# Substitutions in a minibinder against xanthine dehydrogenase accessory factor

The target is xanthine dehydrogenase accessory factor from Gemmatimonadota.

Target sequence: MNEDLAVFTAAEQAAREGRQTVLATIVRCKGSTPRGMGSKMLVDPERGLTGTVGGGCGEAEVIEAAAEVIRTGEPRLLRINLTEDLFSWSPAVCGGVFDVFLERV

Starting binder sequence: PKAVFVLLTKIAILYKKIMANGSKAYVKDFDALEKEFKRVAKMQIKKVENAKDDEDREVQTFLYNDAVKAWNELVDAYRNN

Co-folded model of the target and the binder:
Amino acid sequence: MNEDLAVFTAAEQAAREGRQTVLATIVRCKGSTPRGMGSKMLVDPERGLTGTVGGGCGEAEVIEAAAEVIRTGEPRLLRINLTEDLFSWSPAVCGGVFDVFLERV
Amino acid sequence: PKAVFVLLTKIAILYKKIMANGSKAYVKDFDALEKEFKRVAKMQIKKVENAKDDEDREVQTFLYNDAVKAWNELVDAYRNN
């Protein structure tokens, strides 16, 4: 509950200020992932990220997809496969696959 | 999709207030949110039943379970504070 509060508070603040943001939620995990199911992240194009879904891993892909979700308003289910990422620049090793549900909030 | 998010936001806010101030001041807030929870839960059950494919069903089922988990945590906080 407490970890999610920062995400929800940031989303409420963005809405109050007239900004559109994207809530990213892990809805499925396979293998070794940095965060578990139900982990949430808010993508605010103006203010950055609140929370995390990957502890750095795969977040660039989430941010890129979030821009499209903001533009279209259509939710997306994004599959992030960290086992095929040949150029992870993070020293943290991420070897799993997770599905992230993106919705504009 | 926004209904679950709005519910989760309201649950988190009330949870924080209860943990800080106890539950006695929030009986009406809790009762109103319980009605909203029941409505959103019914809506999610219909989305699960009407899912287009197994992938959609999994997402809608997860969203339902997420709402129930948050609600149960709020109920525990409400009863214990």

Every structure and outcome here is computed, and none comes from a binding experiment.

## Step 1: Glu73Gln

Glu73, in helix 3 of the binder, rests against target Met1. What happens when glutamine removes its charge?

Prediction: Binding is essentially unchanged in the model, so the starting design remains the reference, the best design so far. Gln73 still meets Met1, which suggests that the charge matters little.

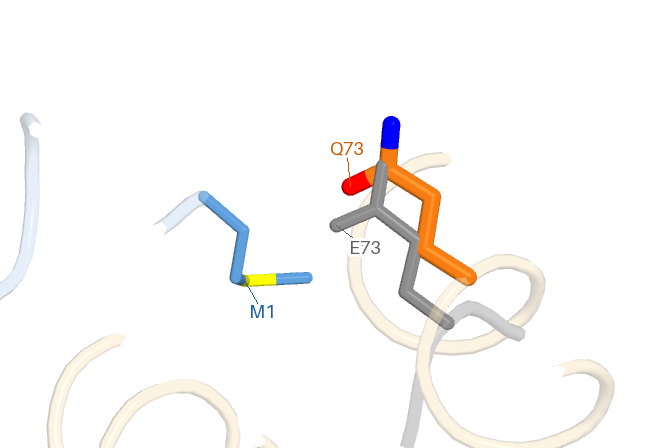
Glu73Gln beside target Met1, with the old side chain in gray, the new one in orange and the target in blue. These views use one predicted model apiece and draw its polar contacts as dashes; a bond that most other predictions lack is treated as absent in the text.

## Step 2: Ile13Glu/Lys16Gly

In binder helix 1, Ile13 grazes target Leu5 and Glu12, while Lys16 lies against Leu5. How do glutamate at 13 and glycine at 16 fare?

Prediction: The modelled interface is about as good as before, and the reference stays. Glu13 sits near the like charge of target Glu12, and Gly16 has no lasting contact. Both look unfavorable, so the old residues may contribute little in this design.

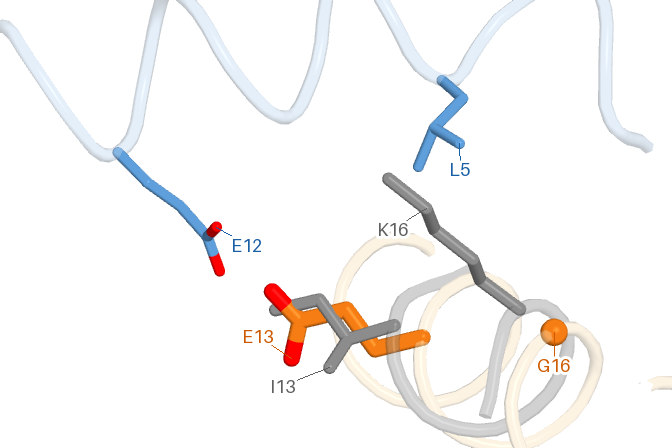
Ile13Glu/Lys16Gly with target Leu5 and Glu12.

## Step 3: Glu58Asp

Binder Glu58, in helix 3, forms a salt bridge with target Arg28. Does shortening it to aspartate matter?

Prediction: Predicted binding is unchanged, and Glu58 is retained. Asp58 also pairs with Arg28, so either length of acid appears to serve.

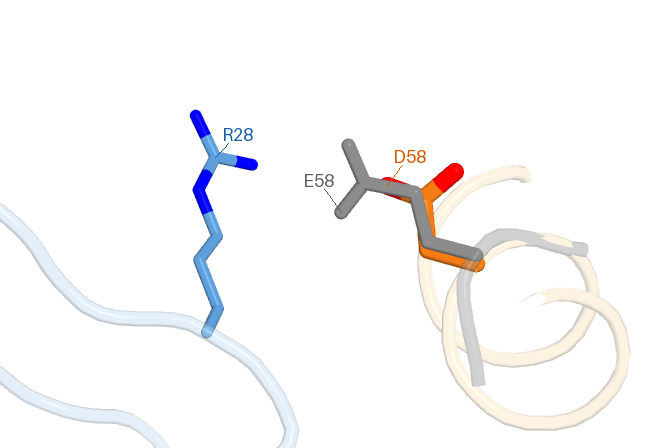
Glu58Asp with target Arg28.

## Step 4: Tyr15Ile

Tyr15, in binder helix 1, leans on target Met1. What follows from exchanging its ring for isoleucine?

Prediction: The variant is expected to bind about as well as the reference and is not carried forward. Ile15 makes no consistent target contact, implying that the tyrosine's contact is dispensable here.

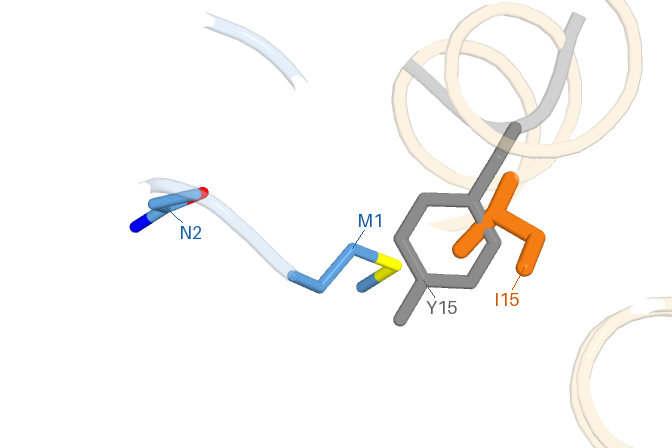
Tyr15Ile with target Met1 and Asn2.

## Step 5: Ile13Met

Binder Ile13 only brushes target Leu5 and Glu12. What does an unbranched methionine do in its place?

Prediction: The modelled interface improves, and this variant becomes the reference. Met13 settles against Thr9 in a target helix. Its longer, flexible side chain probably reaches surface that isoleucine misses in this design.

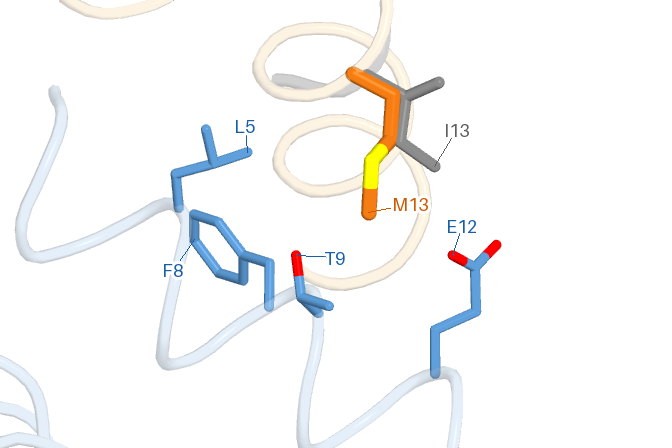
Ile13Met with target Leu5, Phe8, Thr9 and Glu12.

## Step 6: Glu73Val

Binder Glu73 contacts target Met1. How does a small hydrophobic valine compare?

Prediction: This variant is expected to be a weaker binder, so Glu73 stays. Val73 still touches Met1, and the contacts alone do not explain the loss. Since glutamine is tolerated, the position may prefer a long polar residue, or valine's branching may suit the helix poorly.

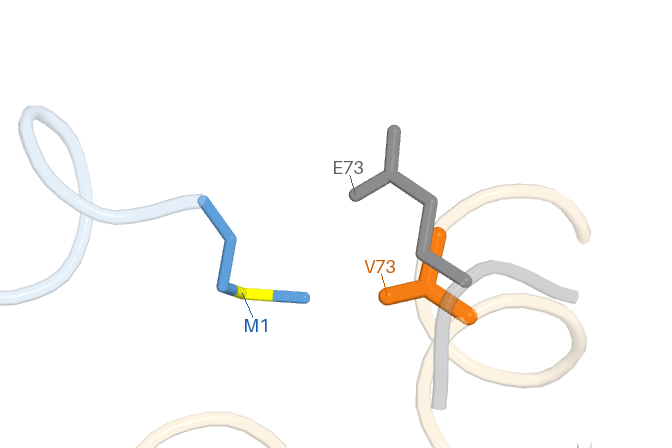
Glu73Val with target Met1.

## Step 7: Val59Leu

Val59, in binder helix 3, sits against the target strand residues Leu77 and Phe101. What is the effect of leucine, one carbon larger?

Prediction: Predicted binding is greatly improved, and Leu59 joins the reference. It contacts target Val27 and Phe101. Elsewhere, binder Lys16 gains a hydrogen bond to target Thr9, and binder Glu73 gains one to the backbone of target Met1. Leucine likely fills this hydrophobic patch better and may help seat the whole binder.

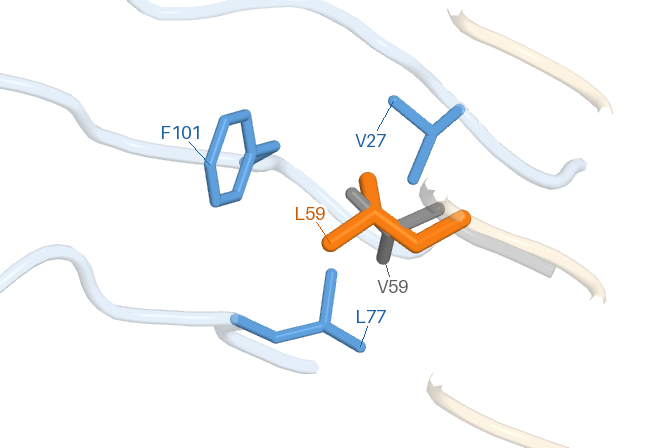
Val59Leu with target Val27, Leu77 and Phe101.

## Step 8: Glu58Arg/Phe62Trp

Binder Glu58 pairs with target Arg28, and Phe62, a turn along helix 3, covers target Thr25, Val27, Met37 and Gly38. What comes of arginine at 58 together with tryptophan at 62?

Prediction: The modelled interface deteriorates sharply, and the pair is dropped. The binder can no longer be placed reliably, so its new contacts are unknown. Repulsion from Arg28 and crowding by the larger ring are both plausible, but their effects cannot be separated.

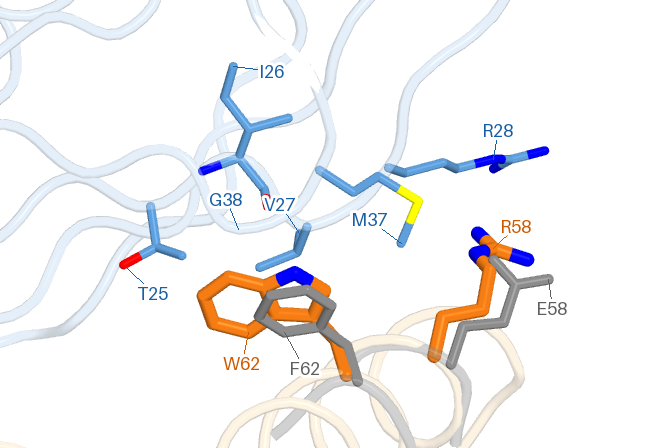
Glu58Arg/Phe62Trp overlaid on the reference pose, with target Thr25, Val27, Arg28, Met37 and Gly38.

## Step 9: Phe62Tyr

The ring of binder Phe62 lies across target Thr25, Val27, Met37 and Gly38. What does adding tyrosine's hydroxyl do?

Prediction: Predicted binding is greatly reduced, and Phe62 remains. Tyr62 touches the same residues, and binder Tyr15 even gains a hydrogen bond to target Asn2, so the contacts leave the loss unexplained. Perhaps, as this design sits, the hydroxyl is partly buried without a partner.

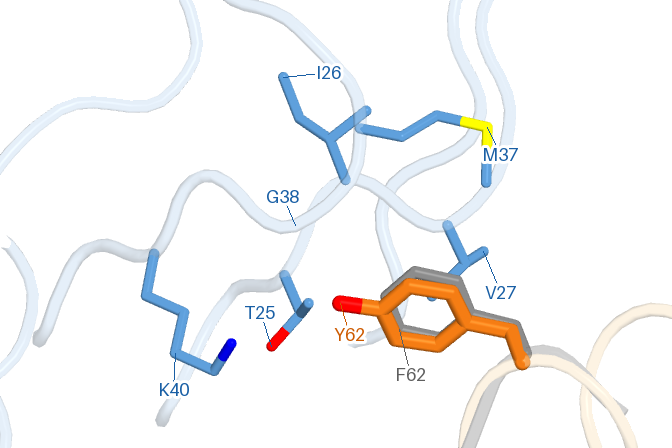
Phe62Tyr with target Thr25, Val27, Met37 and Gly38.

## Step 10: Thr9Val/Leu59Val

Binder Thr9, in helix 1, skims target Phe8 and Glu12, while binder Leu59 meets target Val27 and Phe101. What if both become valine?

Prediction: A weaker binder is expected, and the reference stands. Val9 rests on Phe8, Val59 returns to target Leu77 and Phe101, and binder Lys16 loses its hydrogen bond to target Thr9. Given step 7, giving up leucine is the likelier cause.

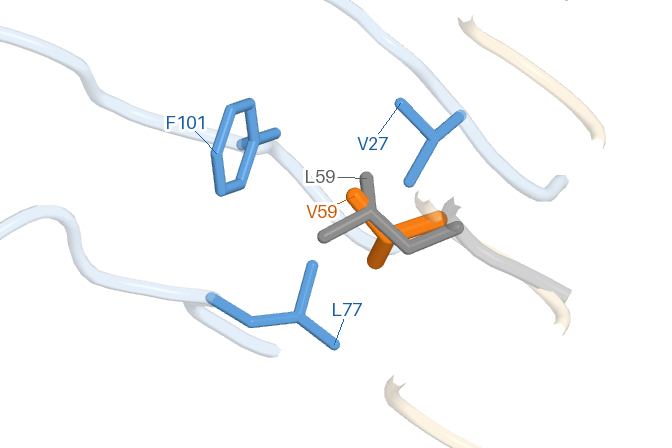
Leu59Val with target Val27, Leu77 and Phe101.

## Step 11: Phe5Ala

Phe5, early in binder helix 1, contacts target Phe8, Ala11, Leu23 and Val105. What happens when it is trimmed to alanine?

Prediction: Predicted binding is improved, and Ala5 is carried forward. It lies against target Leu23 and Glu103, and its backbone hydrogen-bonds to Glu103. In binder helix 3, Glu55 gains a salt bridge with target Arg79, and Leu63 reaches target Phe101. Despite its contacts, the bulky ring may have kept the binder from a better overall fit.

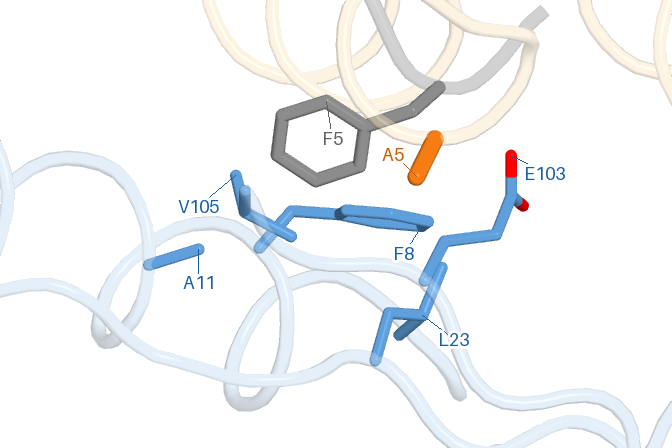
Phe5Ala with target Phe8, Ala11, Leu23, Glu103 and Val105.

## Step 12: Phe62Tyr

With Ala5 in the binder, Phe62 still covers target Thr25, Val27, Met37 and Gly38. How does tyrosine fare in this setting?

Prediction: This time predicted binding is about unchanged, and the reference keeps Phe62. Tyr62 contacts Thr25, Val27 and Met37 and hydrogen-bonds to the Gly38 backbone. That bond, absent in step 9, may offset the cost of burying the hydroxyl. The effect of a substitution can thus depend on a residue in another helix.

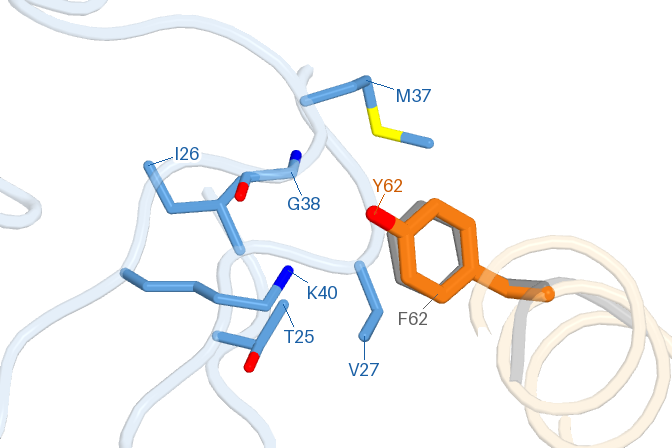
Phe62Tyr with target Thr25, Val27, Met37 and Gly38.

## Step 13: Val4Asn

Binder Val4, in helix 1, has only a glancing contact with target Glu103. Does a polar asparagine make a difference?

Prediction: The modelled interface holds level, and the substitution is set aside. Asn4 is just as marginal against Glu103, perhaps because it is too short to engage the acid.

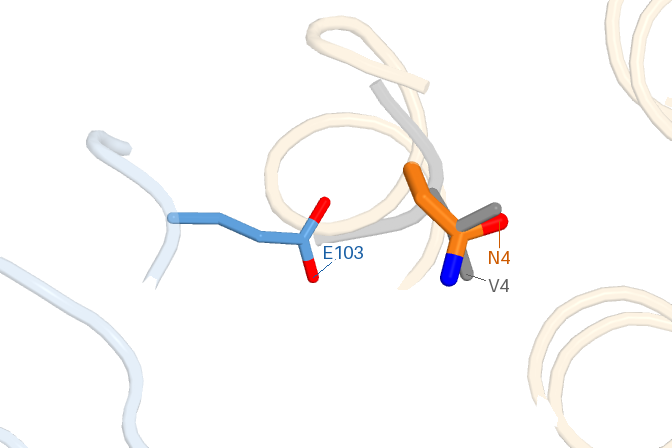
Val4Asn with target Glu103.

## Step 14: Thr9Val/Met13Ile

Binder Thr9 now rests on target Glu12, and binder Met13 spans target Phe8, Thr9 and Glu12. What do valine at 9 and isoleucine at 13 bring?

Prediction: Little changes in predicted binding, and neither is adopted. Val9 contacts target Ala11 and Glu12, while Ile13 keeps only Glu12. A gain at 9 may balance a loss at 13, or methionine may matter less than it does in step 5.

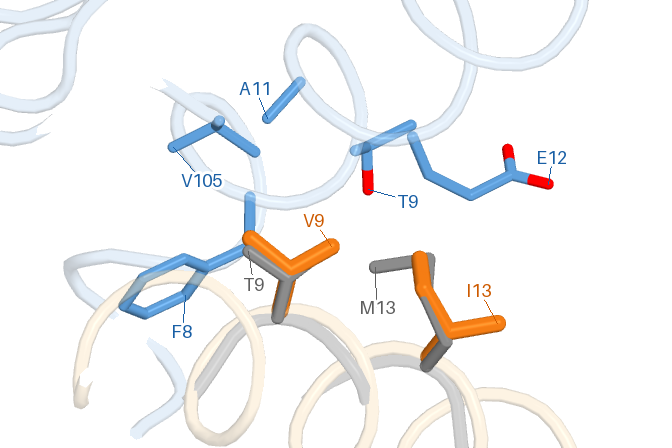
Thr9Val/Met13Ile with target Phe8, Thr9, Ala11 and Glu12.

## Step 15: Leu8Val

Leu8, in binder helix 1, presses against the ring of target Phe8. How does the shorter valine compare?

Prediction: The modelled interface deteriorates, so Leu8 stays. Val8 still meets Phe8, as binder Thr9 now does too, so no lost contact accounts for the result. Valine may fit the ring less snugly or support the helix less well.

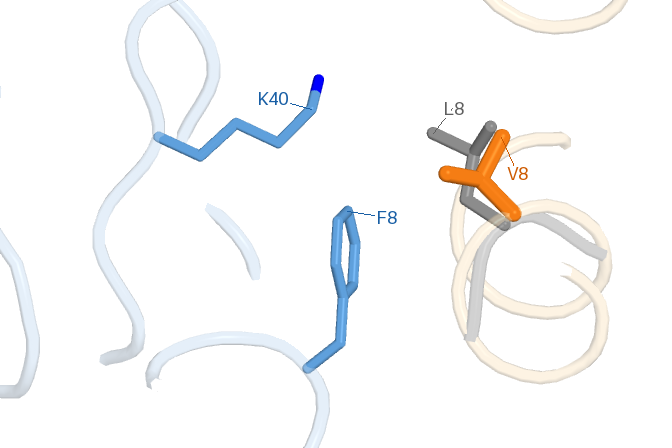
Leu8Val with target Phe8 and Lys40.

## Step 16: Lys2Ser/Val4Arg

Lys2, in the binder's N-terminal loop, just reaches target Arg104, and binder Val4 grazes target Glu103. What results from serine at 2 and arginine at 4?

Prediction: The variant is expected to be a stronger binder and becomes the reference. Ser2 rests against Glu103 and hydrogen-bonds to it, and its backbone hydrogen-bonds to that of Arg104. Arg4 forms a salt bridge with Glu103. Binder Pro1 and Ala5 gain target Val105, and Leu59 gains target Leu77, while Ala5 leaves target Leu23 and Phe62 leaves target Thr25. The polar contacts probably anchor the binder's N-terminus to this strand, though neither substitution can be credited alone.

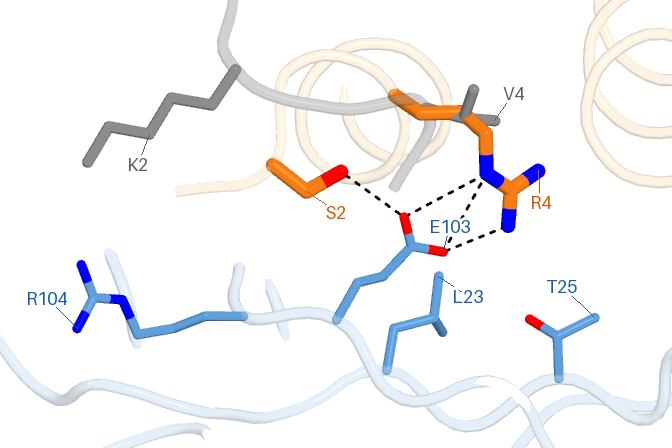
Lys2Ser/Val4Arg with target Leu23, Thr25, Glu103 and Arg104.

## The resulting design

The best design overall carries Lys2Ser/Val4Arg/Phe5Ala/Ile13Met/Val59Leu. Its predicted binding is greatly improved over the start, and its interface is modelled with confidence.

Final binder sequence: PSARAVLLTKIAMLYKKIMANGSKAYVKDFDALEKEFKRVAKMQIKKVENAKDDEDRELQTFLYNDAVKAWNELVDAYRNN

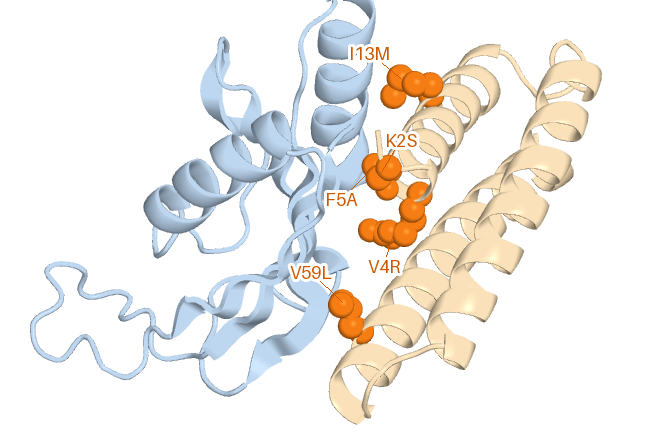
The final complex, with the target in pale blue, the binder in pale orange and the side chains that differ from the start as orange spheres.

## What this target wants from a binder

The predictions favor a hydrophobic center on binder helix 3: leucine at 59 against target Val27, Leu77 and Phe101, and phenylalanine at 62 over target Val27, Met37 and Gly38, with binder Leu63 alongside. Around it, binder Glu55 pairs with target Arg28 and Arg79, and binder Asp66 with target Lys40, although positions 55, 63 and 66 are never varied. At binder position 73, a long polar residue is favored beside target Met1.

On binder helix 1, the predictions favor leucine at 8 against target Phe8 and a small alanine at 5. Methionine at 13 suits the target's helix, though its advantage is less certain. Near the binder's N-terminus, serine at 2 and arginine at 4 are favored together as partners for target Glu103 and the Arg104 backbone.

The predictions disfavor valine at binder positions 8, 59 and 73, phenylalanine at 5, and the pair Glu58Arg/Phe62Trp. Tyrosine at 62 ranges from neutral to very costly, depending on the rest of the binder.